Scientist: The target is a DUF971 domain-containing protein from Aquirhabdus, possibly just one domain of it: MIPPSITNDPDQRTLTLTWDNGLQQDFNHGALRAACLCAFCRARGLQGETIDIEPLRYITAIHAHGYGLQIVFDDGHDRGIYPWPYLQGMI

The starting design is a 94-residue minibinder: SSKEEMLAEFEKFLETLQEKNGKADTVEEFLDSVDDSDETAIEVQDFAIYMIEQNPKNAEKYREELYEKNEEATNIKELIRGQFSVIQQMIEEQ

Co-folded model of the target and the binder:
């Protein structure tokens, strides 16, 4: 899979991916935090628990890899890894 | 790391979980009895990441597979099983 272009707007708390076919996806930072696939977040989600309730959650770091993104948030959560197919299939 | 070294580390990790969860004769028997808490799932994922870092050439492949297993899981035991399956695959492919 060809990696998308990444644009982050910290003021709007929006991450934008632009795929090689020109398709754009906008992700609210809080929505990405709620969609974290790490074992802790998945376990909480599988138990019906709310993963995060902060309405103003924001990204503090983004690390791009061949497979996807590693995303760090303002609550210090750094376990979030988002493969490109997962991101593309969201929304 | 060699296949033998990775297997030895996995066996040591299983021993630590068995001290908390009780001893079992097989991996499948262990998975039936394992505590399906958030804490166990975190411990297994942390060990999986540690093992992946012992194979840097394929680290991105296994890291992606691990999180895909996490996405597929429908309950905590499946979550833990998926993590173990990536560890076992990594050892076998060594």
């Amino acid at each position: 899979m060809i990696p998308p272009s990444i644009t982050n707007d910290p003021d709007q708390r929006t991450l934008t991916l632009t795929w090689d076919n020109g398709l754009q996806q906008d992700f609210n930072h809080g929505a990405l935090r709620a969609a974290c696939l790490c074992a802790f977040c998945r376990a909480r989600g599988l138990q019906g628990e709310t993963i995060d309730i902060e309405p103003l959650r924001y990204i503090t770091a983004i690390h791009a890899h061949g497979y996807g993104l590693q995303i760090v948030f303002d609550d210090g959560h750094d376990r979030g890894i988002y493969p490109w197919p997962y991101l593309q299939g969201m929304i | 790391s060699s296949k033998e070294e990775m297997l030895a580390e996995f066996e040591k990790f299983l021993e630590t979980l068995q001290e908390k969860n009780g001893k079992a004769d097989t991996v499948e028997e262990f998975l039936d009895s394992v505590d399906d808490s958030d804490e166990t799932a975190i411990e297994v994922q942390d060990f999986a990441i540690y093992m992946i870092e012992q194979n840097p050439k394929n680290a991105e492949k296994y890291r992606e597979e691990l999180y895909e297993k996490n996405e597929e899981a429908t309950n905590i035991k499946e979550l833990i099983r998926g993590q173990f399956s990536v560890i076992q695959q990594m050892i076998e492919e060594q």

Where do they meet?

Colleague: The binder's third, fourth and fifth helices face the target's stretch from Leu37 to Glu49, along with its Tyr67, Arg79, Ile81, Pro83 and Tyr86. All the structures and binding effects here are computed, and none is measured.

Scientist: The first step is E60Q/L79I. What happens?

Colleague: It is predicted to be deleterious. Binder Gln60 lies against target Tyr67 as the glutamate does, and Ile79 keeps the leucine's contacts with target Ala39, Arg42 and Ala43 while adding Leu46. Binder Asp38 trades a hydrogen bond to target Gln47 for contact with Phe40. These small shifts offer no clear explanation, and we keep the starting design.

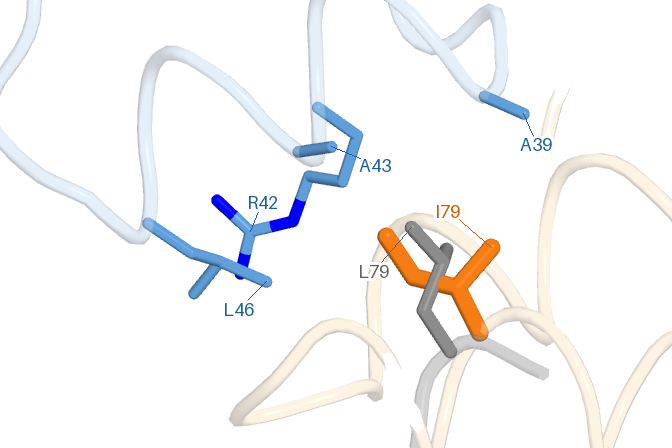
L79I beside target Ala39, Arg42, Ala43 and Leu46, with the old side chain gray, the new one orange and target residues blue. Here and below, any dashes link polar atoms that lie close in one sampled model; a bond that most other predictions lack is treated as absent in the text.

Scientist: What about I42V alone?

Colleague: The modelled interaction gets stronger. Both side chains rest on target Phe40, but valine is a carbon shorter. Binder Asp38 loses its hydrogen bond to Gln47 and also its closeness to the like-charged target Glu49, so a better fit or less repulsion may be responsible. This becomes the working design.

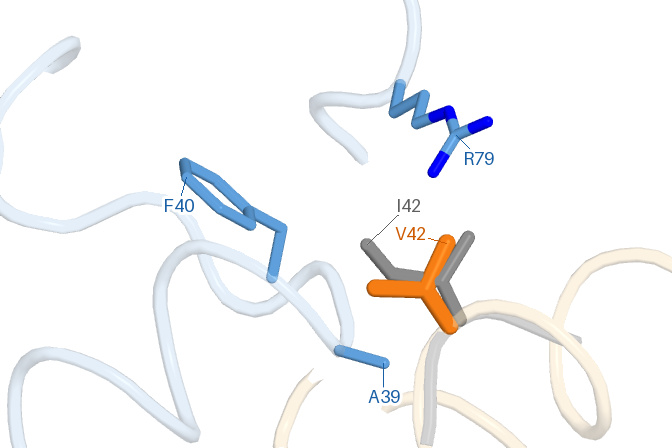
I42V with target Ala39, Phe40 and Arg79.

Scientist: Next, E64F/L79Y?

Colleague: That scores far below the working design. Binder Phe64 adds target His65, Gly68 and Ile81 to the glutamate's partners, Tyr67 and Pro83. However, binder Tyr79 retains only Ala39, giving up Arg42, Ala43 and Leu46. The ring may fit poorly against that target helix, though either substitution could be at fault.

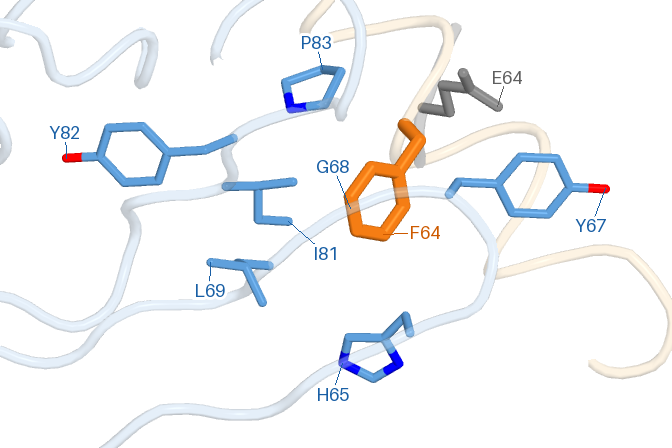
E64F among target His65, Tyr67, Gly68, Ile81 and Pro83.

Scientist: And Q45M/Y67L?

Colleague: The pair is predicted to be strongly deleterious, and the binder can no longer be placed reliably. In the working design, binder Gln45 hydrogen-bonds to the backbone of target Ala39, and binder Tyr67 to that of Arg79 while lying against Leu37, Cys38 and Ile81. Methionine and leucine side chains cannot replace those bonds, which may be the trouble.

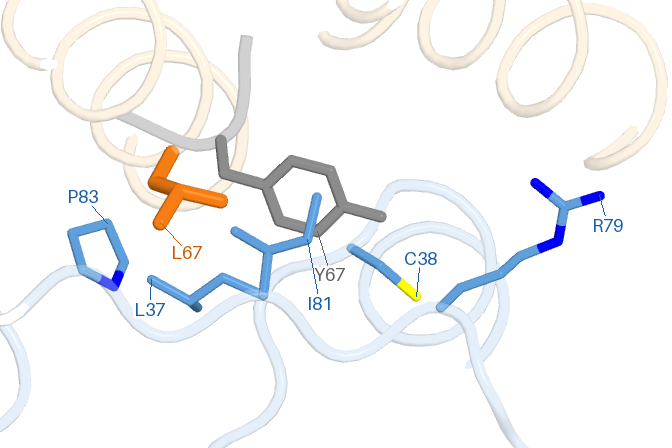
Y67L near target Leu37, Cys38, Arg79, Ile81 and Pro83.

Scientist: How does A73E/L79W fare?

Colleague: The modelled interaction gets much weaker, with no trustworthy pose. Binder Ala73 sits in a loop whose backbone bonds to target Arg42, and Leu79 nestles against the same target helix. Tryptophan may be too bulky there, or glutamate may disturb the loop.

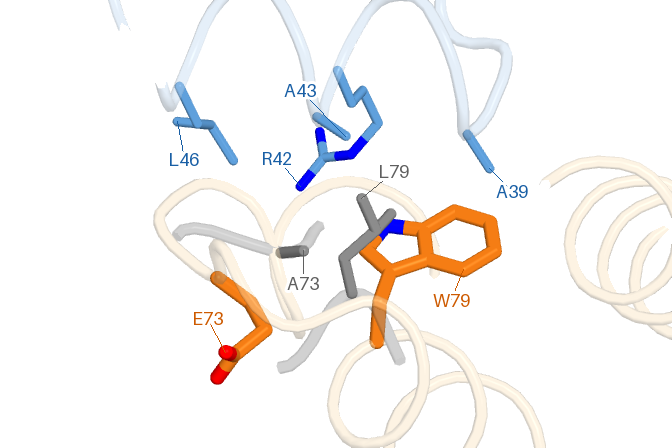
L79W and A73E with target Ala39, Arg42, Ala43 and Leu46.

Scientist: Suppose we introduce lysines, R63K/I76K.

Colleague: That is predicted to be neutral. Binder Arg63 lies along target Tyr67 and Ile81, whereas Lys63 only grazes Ile81. Lys76 keeps the isoleucine's contacts with Ala43 and Gln47 but loses Leu46. New hydrogen bonds, from binder Asp38 to Gln47 and from Glu60 to His65, may offset those losses. The working design stays as it is.

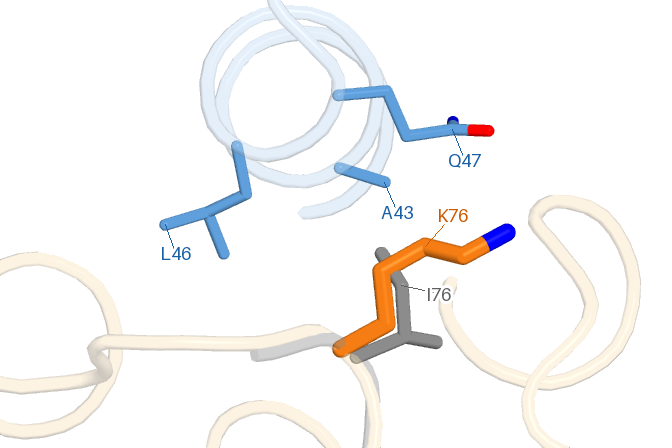
I76K next to target Ala43, Leu46 and Gln47.

Scientist: What does D38I/N75S do?

Colleague: It scores above the working design. Binder Asp38 only skims the target helix, but Ile38 settles against Phe40, Ala43, Arg44 and Gln47. A nonpolar side chain plausibly suits that surface better than a charge that is costly to bury. Binder position 75 just brushes target Leu46 either way, so Ile38 is the likelier cause, though it is not tested alone. Both carry forward.

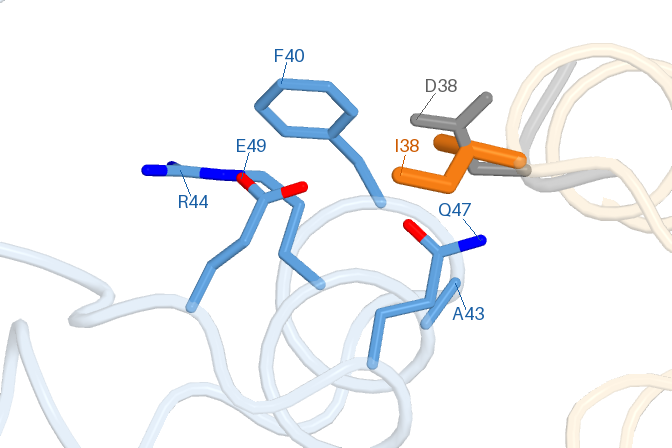
D38I with target Phe40, Ala43, Arg44, Gln47 and Glu49.

Scientist: Then E60V/E68R?

Colleague: The prediction is strongly deleterious. Binder Val60 touches target Gly66 and Tyr67 but loses the glutamate's hydrogen bond to His65, and binder Glu64 slips off Tyr67. Binder Glu68 has only a faint contact with Pro83, and Arg68 finds no stable partner. The lost bond or the added positive charge could matter.

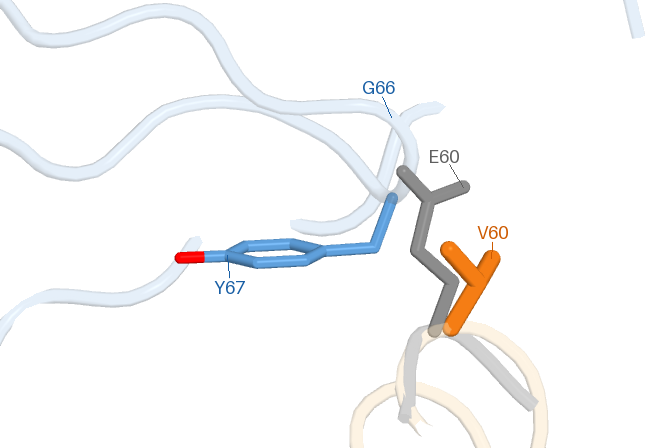
E60V near target Gly66 and Tyr67, with the old binder laid onto the new pose.

Scientist: What comes of Q45E/Y67H?

Colleague: This step is predicted to be beneficial. Binder Glu45 keeps the glutamine's contacts with target Cys38 and Ala39, including the backbone hydrogen bond, and adds a salt bridge to Arg79, which already pairs with binder Asp46. Binder His67 gives up Cys38 and the bond to Arg79's backbone, but keeps Leu37 and Ile81 and gains Pro83 and Tyr86. The charge pairing and the smaller ring's fit may each help, and both join the working design.

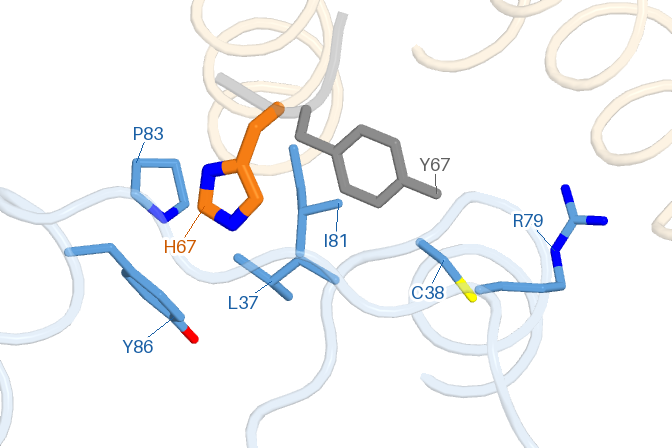
Y67H among target Leu37, Cys38, Arg79, Ile81, Pro83 and Tyr86.

Scientist: How about V42Y/Q83F?

Colleague: It scores far below the working design, and the binder's position becomes uncertain. Binder Val42 sits against target Phe40, while Gln83 hardly reaches Ala39. Large rings may crowd this end of the target helix, which would fit valine's edge over isoleucine at position 42.

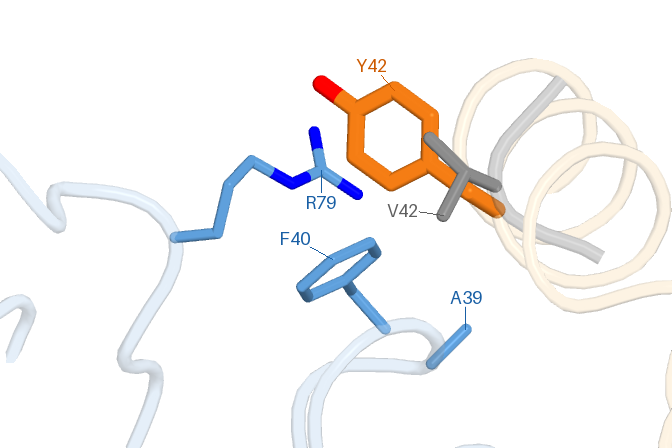
V42Y with target Ala39, Phe40 and Arg79.

Scientist: And returning position 45 to glutamine, in E45Q/I76Q?

Colleague: The modelled interaction weakens sharply. Binder Gln45 still bonds to target Ala39 but loses Cys38 and the Arg79 salt bridge. Gln76 touches Ala43 and Gln47 as the isoleucine does, and binder Glu71 loses its backbone bond to Arg42. This supports a role for the salt bridge, although the polar residue at 76 may share the blame.

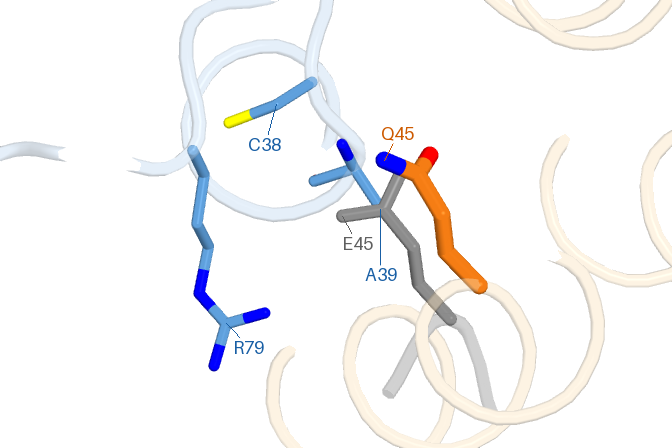
E45Q beside target Cys38, Ala39 and Arg79.

Scientist: What about E71I by itself?

Colleague: It is predicted to be highly deleterious. Binder Ile71 keeps target Leu37 and the backbone bond to Arg42 but lacks the glutamate's contact with Tyr86. Along the same helix, binder Glu60 loses a bond to Gly66's backbone, Arg63 leaves Ile81 and Glu64 leaves Pro83. A shorter, branched side chain seems to unseat that helix, so a more hydrophobic residue is not automatically an improvement.

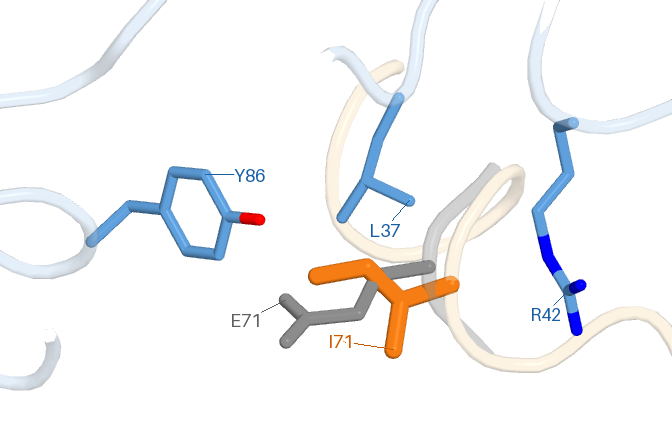
E71I with target Leu37, Arg42 and Tyr86.

Scientist: Where does E60P/A73V land?

Colleague: It scores far below the working design, without a dependable binding arrangement. Binder Glu60 normally contacts target Gly66 and Tyr67, and proline would remove its side-chain hydrogen bond and could distort the fourth helix. Valine might also strain the loop where Ala73 meets target Arg42.

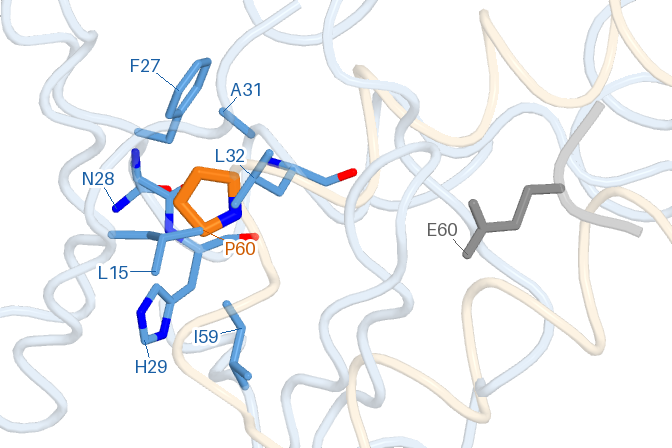
E60P with target Leu15, Phe27, His29, Leu32 and Ile59, the variant laid onto the earlier design's pose.

Scientist: What is the effect of D46Y/R63Y?

Colleague: The modelled interaction becomes much weaker. Binder Tyr46 touches and hydrogen-bonds to target Arg79, but the aspartate's salt bridge is gone. Tyr63 keeps the arginine's partners, target Tyr67 and Ile81, while binder Glu60 loses Gly66. A neutral hydrogen bond may be a poor replacement for the charge pair, though the substitutions cannot be separated.

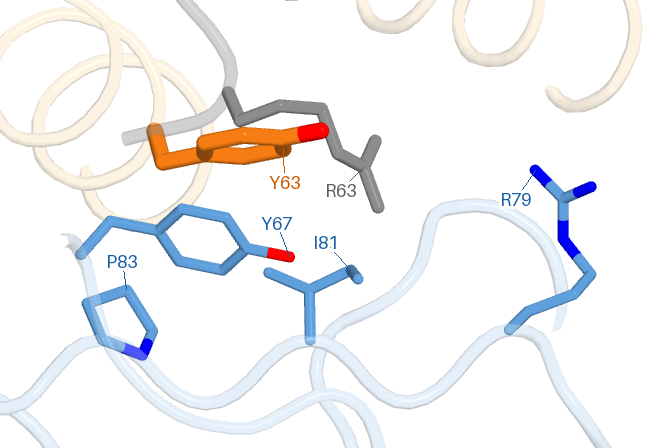
R63Y near target Tyr67, Arg79, Ile81 and Pro83.

Scientist: And reversing charges with E45K/E60K?

Colleague: That is predicted to be severely deleterious, leaving no credible pose. Binder Lys45 would put a positive charge where glutamate pairs with target Arg79, so repulsion is a reasonable inference. Lys60 also replaces the glutamate that bonds to target Gly66.

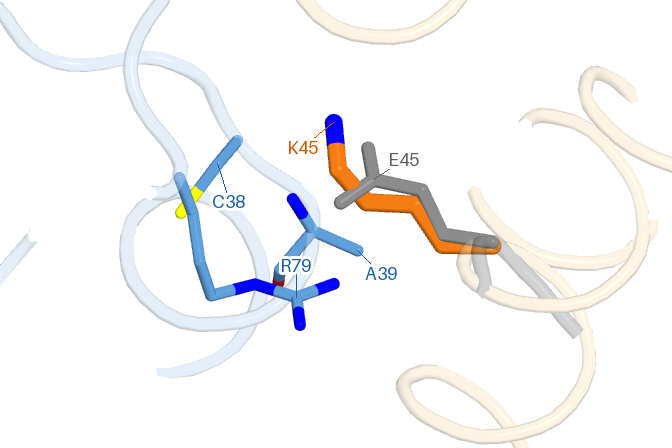
E45K with target Cys38, Ala39 and Arg79, the variant laid onto the earlier design's pose.

Scientist: What does N70G/S75N give?

Colleague: It scores well below the working design, by a large margin. Binder Gly70 keeps the backbone bond to target Arg42 but loses the asparagine's bond to Leu37's backbone, and glycine may loosen the helix too. Binder Glu60, Arg63 and Glu64 also lose contacts. Position 75 remains marginal beside target Leu46, making Gly70 the likelier cause.

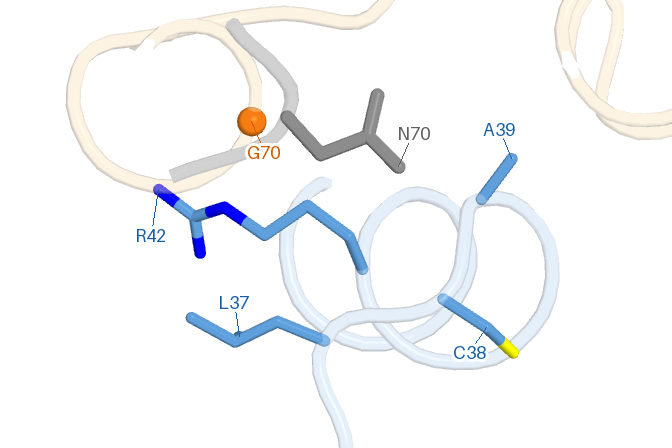
N70G beside target Leu37, Cys38, Ala39 and Arg42.

Scientist: Which design comes out best overall?

Colleague: The one carrying D38I/I42V/Q45E/Y67H/N75S. It scores far above the start and has a confidently predicted interface: SSKEEMLAEFEKFLETLQEKNGKADTVEEFLDSVDDSIETAVEVEDFAIYMIEQNPKNAEKYREELHEKNEEATSIKELIRGQFSVIQQMIEEQ

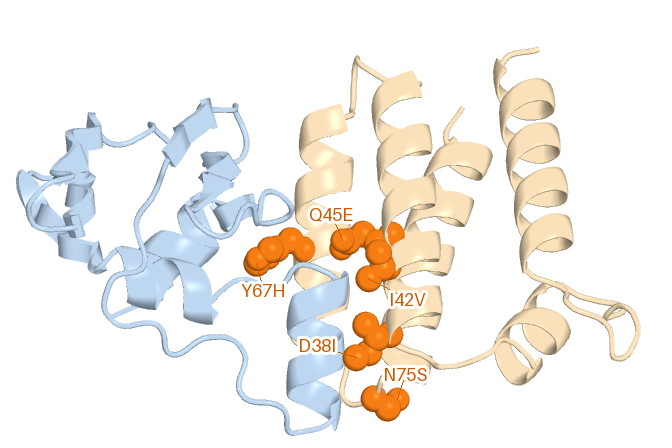
The final complex, with the target pale blue, the binder pale orange and side chains that differ from the start as orange spheres.

Scientist: So what does this target want from a binder?

Colleague: The predictions favor compact nonpolar side chains along the target helix bearing Phe40 and Ala43: binder Ile38, Val42 and Leu79, with Ile76 alongside, where lysine appears tolerated. They favor acids at binder positions 45 and 46, facing target Arg79.

On the binder's fourth helix, they favor His67 against target Leu37, Ile81, Pro83 and Tyr86, and Glu71 reaching Tyr86. Glu60 and Asn70 supply hydrogen bonds to the target backbone, and the backbone of binder residues 70, 71 and 73 holds target Arg42.

They argue against large rings at binder positions 42 and 79, positive charge at 45, isoleucine at 71, and proline or glycine within the fourth helix. Most of those warnings come from paired substitutions, so the case against isoleucine at 71 is the most direct.